# Substitutions in a minibinder against an adenine-specific DNA methyltransferase

The target was a site-specific DNA-methyltransferase (adenine-specific).

Target sequence: MSASKEPTKQMMESLHAKSNGAKYPKSPLRYPGGKARAVEIILRLIPGNIKELVSPFLGGGSVEIAAASLGVRVKGFDIFEPLVHFWQALKNDPEELVRRVRKYYPLPKEKFYELQKASIDDPMESGAIFYVLNRSSFSGATLSGGMGPGHLRFTESSISYLSQFKAPSLSVDFGDFHEVIPASNAFMYLDPPYLIRDSLYGRKGDTHKGFDHAGLCELLKKREAWILSYNNCPEIMEMYSGHQMIVPEWAYGMANDKKSRELLILSKDISSSQPPTQPNLFS

Starting binder sequence: MSLNFTITYPYRDERGRPRHLRLVRRGTTTRVYLGDKEPLDVEDMTPRQRDAFEKLRRIAARISGED

Predicted complex (target, then binder):
Amino acid sequence: MSASKEPTKQMMESLHAKSNGAKYPKSPLRYPGGKARAVEIILRLIPGNIKELVSPFLGGGSVEIAAASLGVRVKGFDIFEPLVHFWQALKNDPEELVRRVRKYYPLPKEKFYELQKASIDDPMESGAIFYVLNRSSFSGATLSGGMGPGHLRFTESSISYLSQFKAPSLSVDFGDFHEVIPASNAFMYLDPPYLIRDSLYGRKGDTHKGFDHAGLCELLKKREAWILSYNNCPEIMEMYSGHQMIVPEWAYGMANDKKSRELLILSKDISSSQPPTQPNLFS
Amino acid sequence: MSLNFTITYPYRDERGRPRHLRLVRRGTTTRVYLGDKEPLDVEDMTPRQRDAFEKLRRIAARISGED
């Protein structure tokens, strides 16, 4: 029992009492992994004096969008070109992106599967189709999933949000982590593909197959200043042994004994880093 | 939704063996364990456990935004 930690207990209770309602802009994308609850924890672990955050595995960008909303310059990267096309289109010409997306609304099931198989050369159209598929697929499994009730999430409201979305300090480029990580000394947030033994191989557009988990680990152990999000499994825990690990718990109440499937791994320098000058829990 | 979390901090004990402390926050309760399930009171900590505990406590403070 940690009774001697009464100030820490009081601090945690105060934090919980203050977190009401949506605090950060939401990603326009649906992405597996459910990072919304972890965003607050991750932001509080980032040193408060950084000017730049690099994110080599941008994906849906929930953490990155939140960091940008707090004034951090965020450089996002991803190796999946349609995703990068989407983000670049949204930043550079949101009106044209919206116009292209609206042409597919409402999306018939036959058209969903046509788009899923299409070869798209125009980056603007590629980004638009990525968004349409992302919102219409089951659980956001854009190129590898079927069209389930996901069309309930491709709505006029979701399209209107594209017009309202702002993240001016977020930039997104194509990049392979093998090159992105060594090229920067900035603080990094990394959300690589989960280590999953039963992954399918050979599908076009599936950038998760054959992912170099060991190479990522090698690169990260050579540097400081990072937070890594992974699945909570023994293989990952062994790979990063020697690092602090946080399991944010999504389970309800103390009666729920299920463990989170999420794991946060910290570079060794973080416990000595200066905390954020002004925690922005309610901006 | 209340913010619940577990923090695991690895250390080597006085004999050089790999060990960890675990801090669990659920609702209004914070508990510290040696390994996964053995409760550990602060007055019972060895010097290496106390060092690990202080680093663990700093991470918990970072999550709360207070230091």

All complexes were modeled, and all binding outcomes were predicted from them rather than measured.

## Tyrosine in place of Arg31 and isoleucine in place of Val32

Relative to the starting design, these substitutions seemed to leave predicted complex formation essentially unaffected. Neither position, on the binder's third strand, engaged the target consistently before or after. The binder shifted and its Arg26 formed a salt bridge with target Glu249, but the starting design remained the current lead.

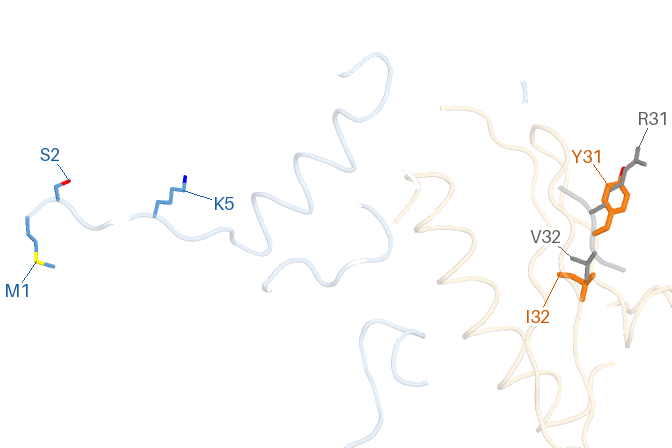
Tyrosine and isoleucine in place of Arg31 and Val32 (old side chains gray, new orange), with target Met1, Ser2 and Lys5 (blue). The close-ups each come from a single predicted structure, whose polar contacts are dashed; the text follows the consensus of the predictions, so the two can differ.

## Tyrosine in place of Arg31

The predicted outcome of this substitution alone was no real change in binding. Like the arginine, the tyrosine had no lasting partner on the target.

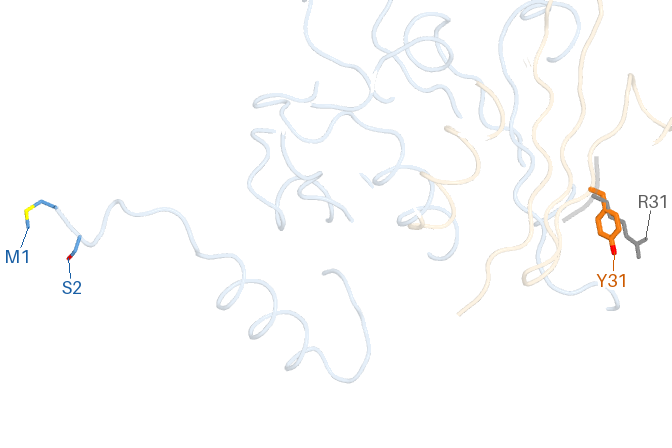
Tyrosine in place of Arg31, with target Met1 and Ser2.

## Tyrosine in place of Arg25

This mutant was modeled as equivalent to the current lead and was not retained. Neither side chain at this second-strand position held a persistent target contact, although the binder moved and its Arg26 again paired with target Glu249.

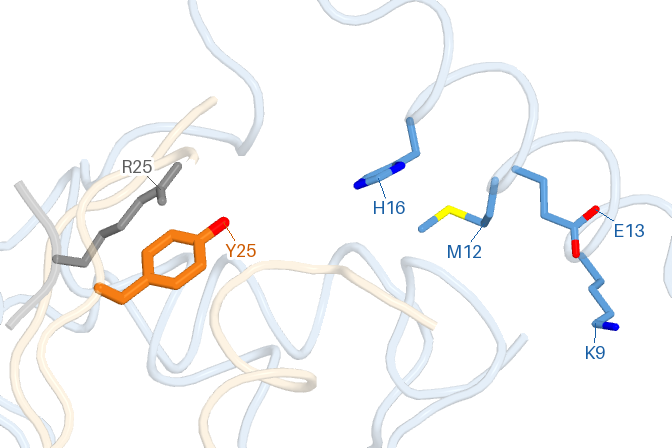
Tyrosine in place of Arg25, with target Lys9, Met12, Glu13 and His16.

## Glutamate in place of Lys55

This substitution in the binder's helix was predicted to favor complex formation, and the mutant became the current lead. Lysine had grazed target Gln244 and Ser271; glutamate grazed target Ser271 and Ser272. As the binder repositioned, its Pro10 reached target Gln244, its Arg26 bridged to target Glu249, and its Ile59 left target Leu266. The same salt bridge had appeared earlier without benefit, so the contacts did not clearly explain the gain.

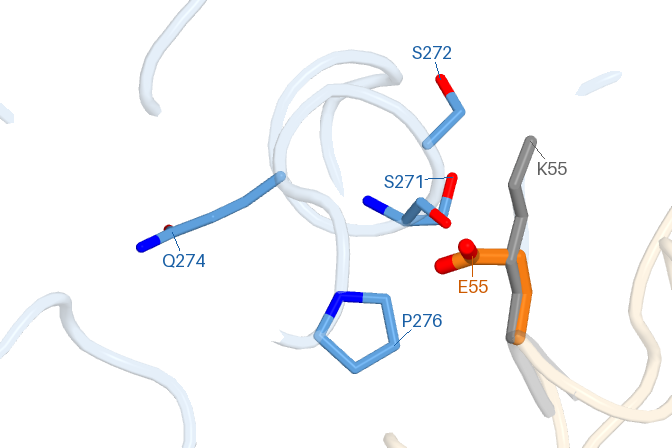
Glutamate in place of Lys55, with the old binder overlaid on the new pose and target Ser271, Ser272, Gln274 and Pro276.

## Threonine in place of Pro10

The computed outcome was a loss of binding. Proline, on the binder's first strand, had rested against the target loop of Gly242, His243 and Gln244, whereas threonine made no sustained contact. The compact, rigid ring probably fitted this loop better than a polar, branched side chain.

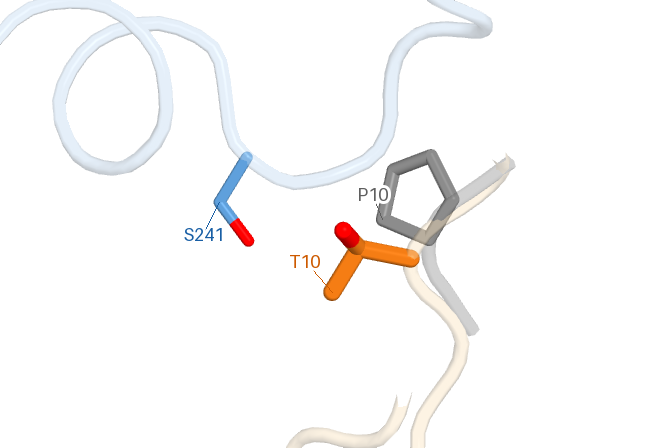
Threonine in place of Pro10, with the old binder overlaid on the new pose and target Ser241.

## Valine in place of Ile7

This mutant was predicted to be a compromised binder. Both first-strand side chains lay against target Gln244 and Ile246, although binder Pro10 lost its contact with Gln244. Valine, one carbon smaller, may have filled the space less completely.

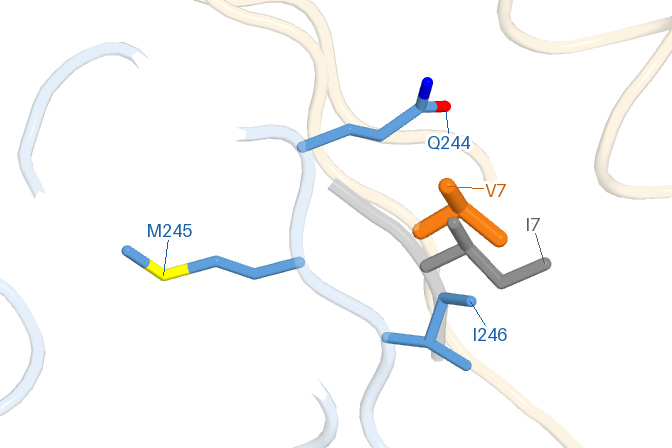
Valine in place of Ile7, with target Gln244, Met245 and Ile246.

## Phenylalanine in place of Arg26 and lysine in place of Ile59

Relative to the current lead, this pair strongly disfavored predicted complex formation, and the binder could not be placed reliably. Arg26, on the second strand, had supplied the salt bridge to target Glu249, while helical Ile59 had contacted target Leu45 and Gln244. Removing the ion pair or forcing a charge against a largely hydrophobic surface could have been responsible; the two were not separated.

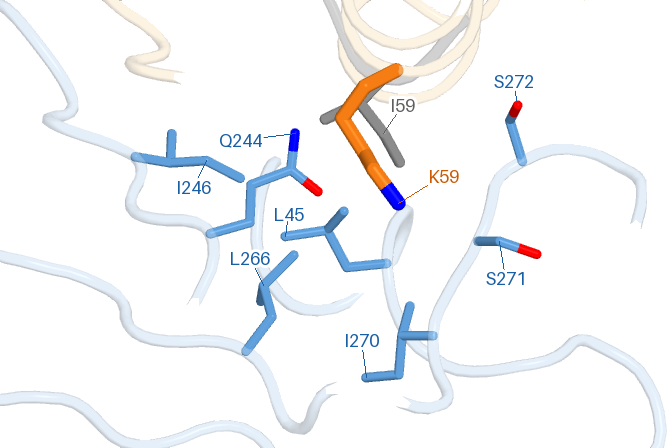
Lysine in place of Ile59, with target residues including Leu45, Gln244, Ile246 and Leu266.

## Isoleucine in place of Phe5

The outcome was a loss of predicted binding. On the first strand, phenylalanine had only brushed target Val247, Pro248 and Glu249, and isoleucine brushed target Ile246 and Val247. Such marginal contacts left the preference for the aromatic ring unexplained.

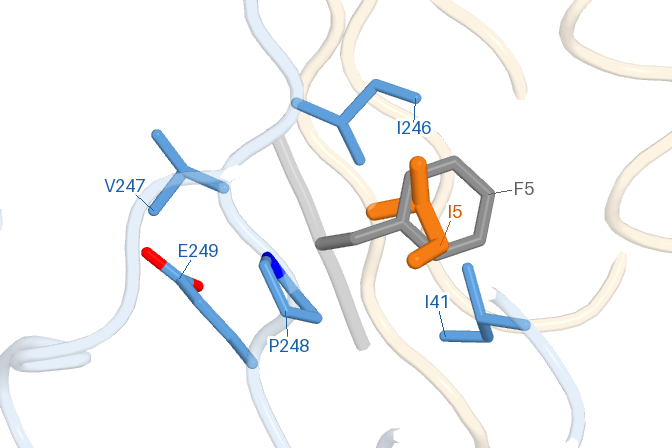
Isoleucine in place of Phe5, with target Ile41 and Ile246 through Glu249.

## Glutamine in place of Tyr9

This mutant was modeled as an improved binder and became the current lead. Glutamine preserved the first-strand tyrosine's packing against target Gln244 and added a hydrogen bond to it, suggesting that a flexible amide suited this polar partner. Binder Glu55 also gained hydrogen bonds to target Gln244 and Ser271, and binder Ile59 regained target Leu266, although binder Pro10 withdrew from Gln244.

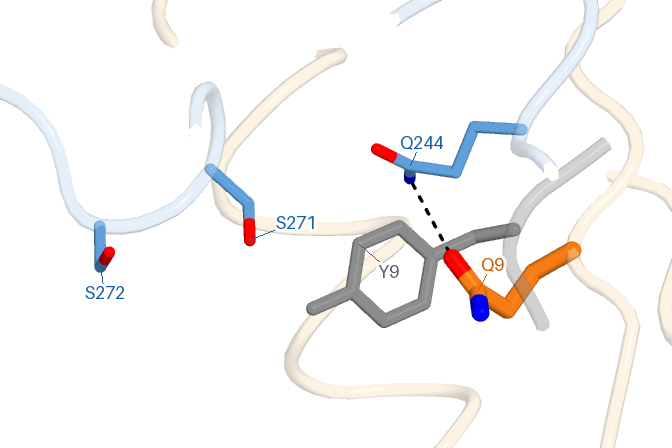
Glutamine in place of Tyr9, with target Gln244, Ser271 and Ser272.

## Phenylalanine in place of Leu3 and isoleucine in place of Thr8

Together these substitutions were predicted to favor complex formation, and both were carried forward. Leu3, in a binder loop, had skimmed target Ile41 and Arg44, whereas phenylalanine settled against Glu40 and Ile41 of that target helix. Ile8 kept threonine's backbone hydrogen bond with target Met245 and added packing against that methionine. Greater nonpolar contact plausibly helped, but neither substitution was tested alone.

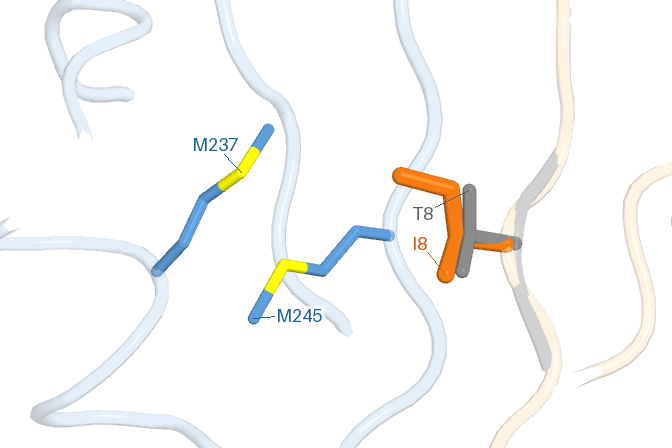
Isoleucine in place of Thr8, with target Met237 and Met245.

## Tyrosine in place of Phe3 and glutamine in place of Arg62

The predicted result was a loss of binding. Tyrosine retained the contacts with target Glu40 and Ile41. Arg62, in the binder's helix, had lain against target Arg44, Pro275 and Pro276 and hydrogen-bonded to target Ser273; glutamine bonded only to the Arg44 backbone. The binder shifted, and its Glu55 and Arg58 lost hydrogen bonds to target Ser271. These changes pointed toward position 62, without excluding an effect of the tyrosine.

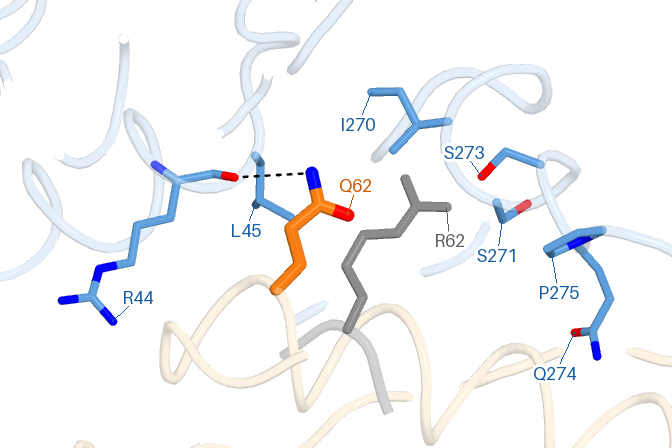
Glutamine in place of Arg62, with target residues including Arg44, Ser271, Ser273 and Pro275.

## Aspartate in place of Arg62

This mutant was predicted to be a severely compromised binder. Arginine's network gave way to a glancing contact with target Arg44, and the displaced binder lost its hydrogen bonds to target Ser271 and its packing against target Leu266. Aspartate probably offered too little nonpolar surface here, and the nearby positive charge evidently did not compensate.

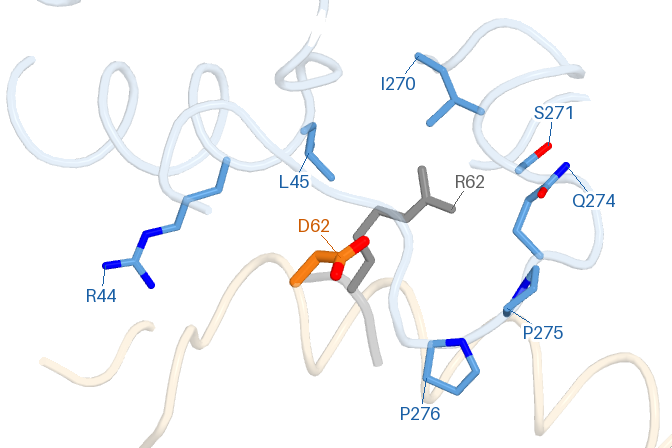
Aspartate in place of Arg62, with target residues including Arg44, Ser271, Pro275 and Pro276.

## Proline in place of Arg62 and glutamine in place of Asp67

These substitutions seemed to leave modeled complex formation about unchanged, and the current lead stood. Proline lacked arginine's hydrogen bonds but packed against target Arg44 and Gln274. Terminal Gln67, like the aspartate, met the target's tail only lightly. New contacts of binder Thr30 with target Phe282 and binder Glu54 with target Thr277 may have offset the losses.

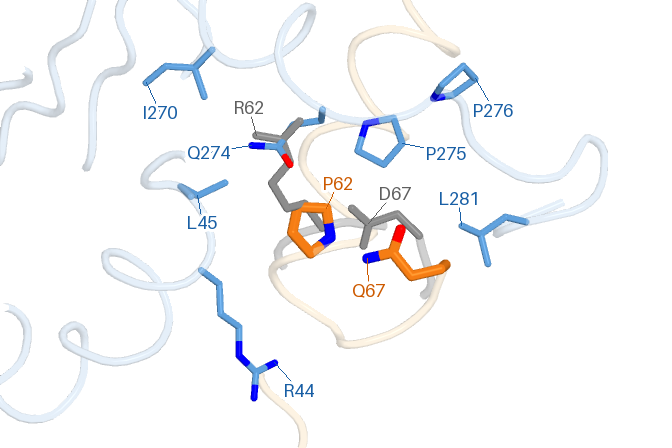
Proline and glutamine in place of Arg62 and Asp67, with target residues including Arg44, Gln274, Pro275 and Leu281.

## Tyrosine in place of Ile63

The computed outcome was weaker binding. Isoleucine, in the binder's helix, had nestled among target Ile41, Leu45 and Ile246; tyrosine exchanged Leu45 for target Pro248. Binder Phe3 also lost target Glu40 and Ile41, and binder Ile59 lost Leu45, suggesting that the larger ring crowded its neighbors.

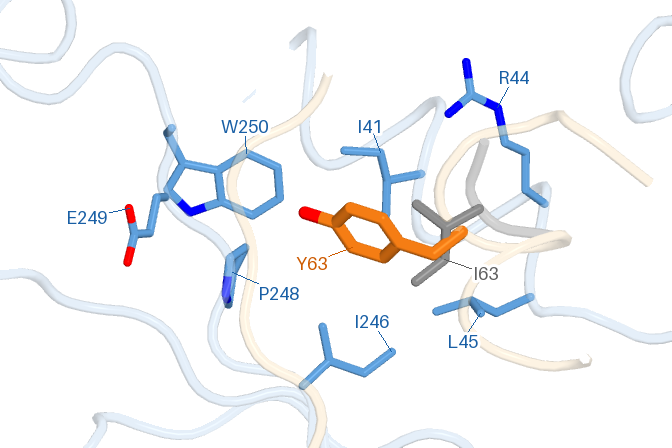
Tyrosine in place of Ile63, with target residues including Ile41, Leu45, Ile246 and Pro248.

## Final design and target preferences

The best design carried phenylalanine in place of Leu3, isoleucine in place of Thr8, glutamine in place of Tyr9 and glutamate in place of Lys55. Its predicted binding was far better than that of the starting design.

Final binder sequence: MSFNFTIIQPYRDERGRPRHLRLVRRGTTTRVYLGDKEPLDVEDMTPRQRDAFEELRRIAARISGED

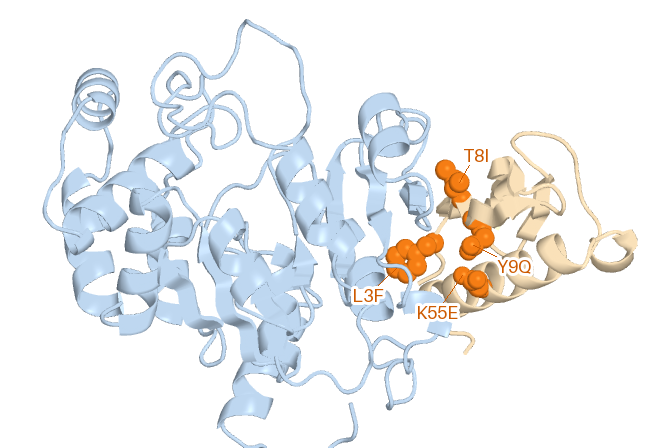
The final complex, with the target pale blue, the binder pale orange and the substituted side chains as orange spheres.

The predictions favored a binder strand paired through the backbones of residues 4, 6 and 8 with target Glu249, Val247 and Met245. Along it, they preferred Phe5, Ile7, an amide at position 9 facing target Gln244, and Pro10, with nonpolar Phe3 and Ile8 beneficial as a pair. Binder Arg26 complemented the charge of target Glu249.

In the binder's helix, the favored arrangement set aliphatic Ile59 and Ile63 against target Leu45 and Ile246, Glu55 and Arg58 in hydrogen bonds with target Ser271, and Arg62 against target Arg44 and the tail. Proline was tolerated at 62 alongside Gln67, and the substitutions at binder positions 25, 31 and 32 offered no advantage. The predictions disfavored isoleucine at 5, valine at 7, threonine at 10, a bulky tyrosine at 63, Tyr3 with Gln62 and, most strongly, aspartate at 62 or Phe26 with Lys59.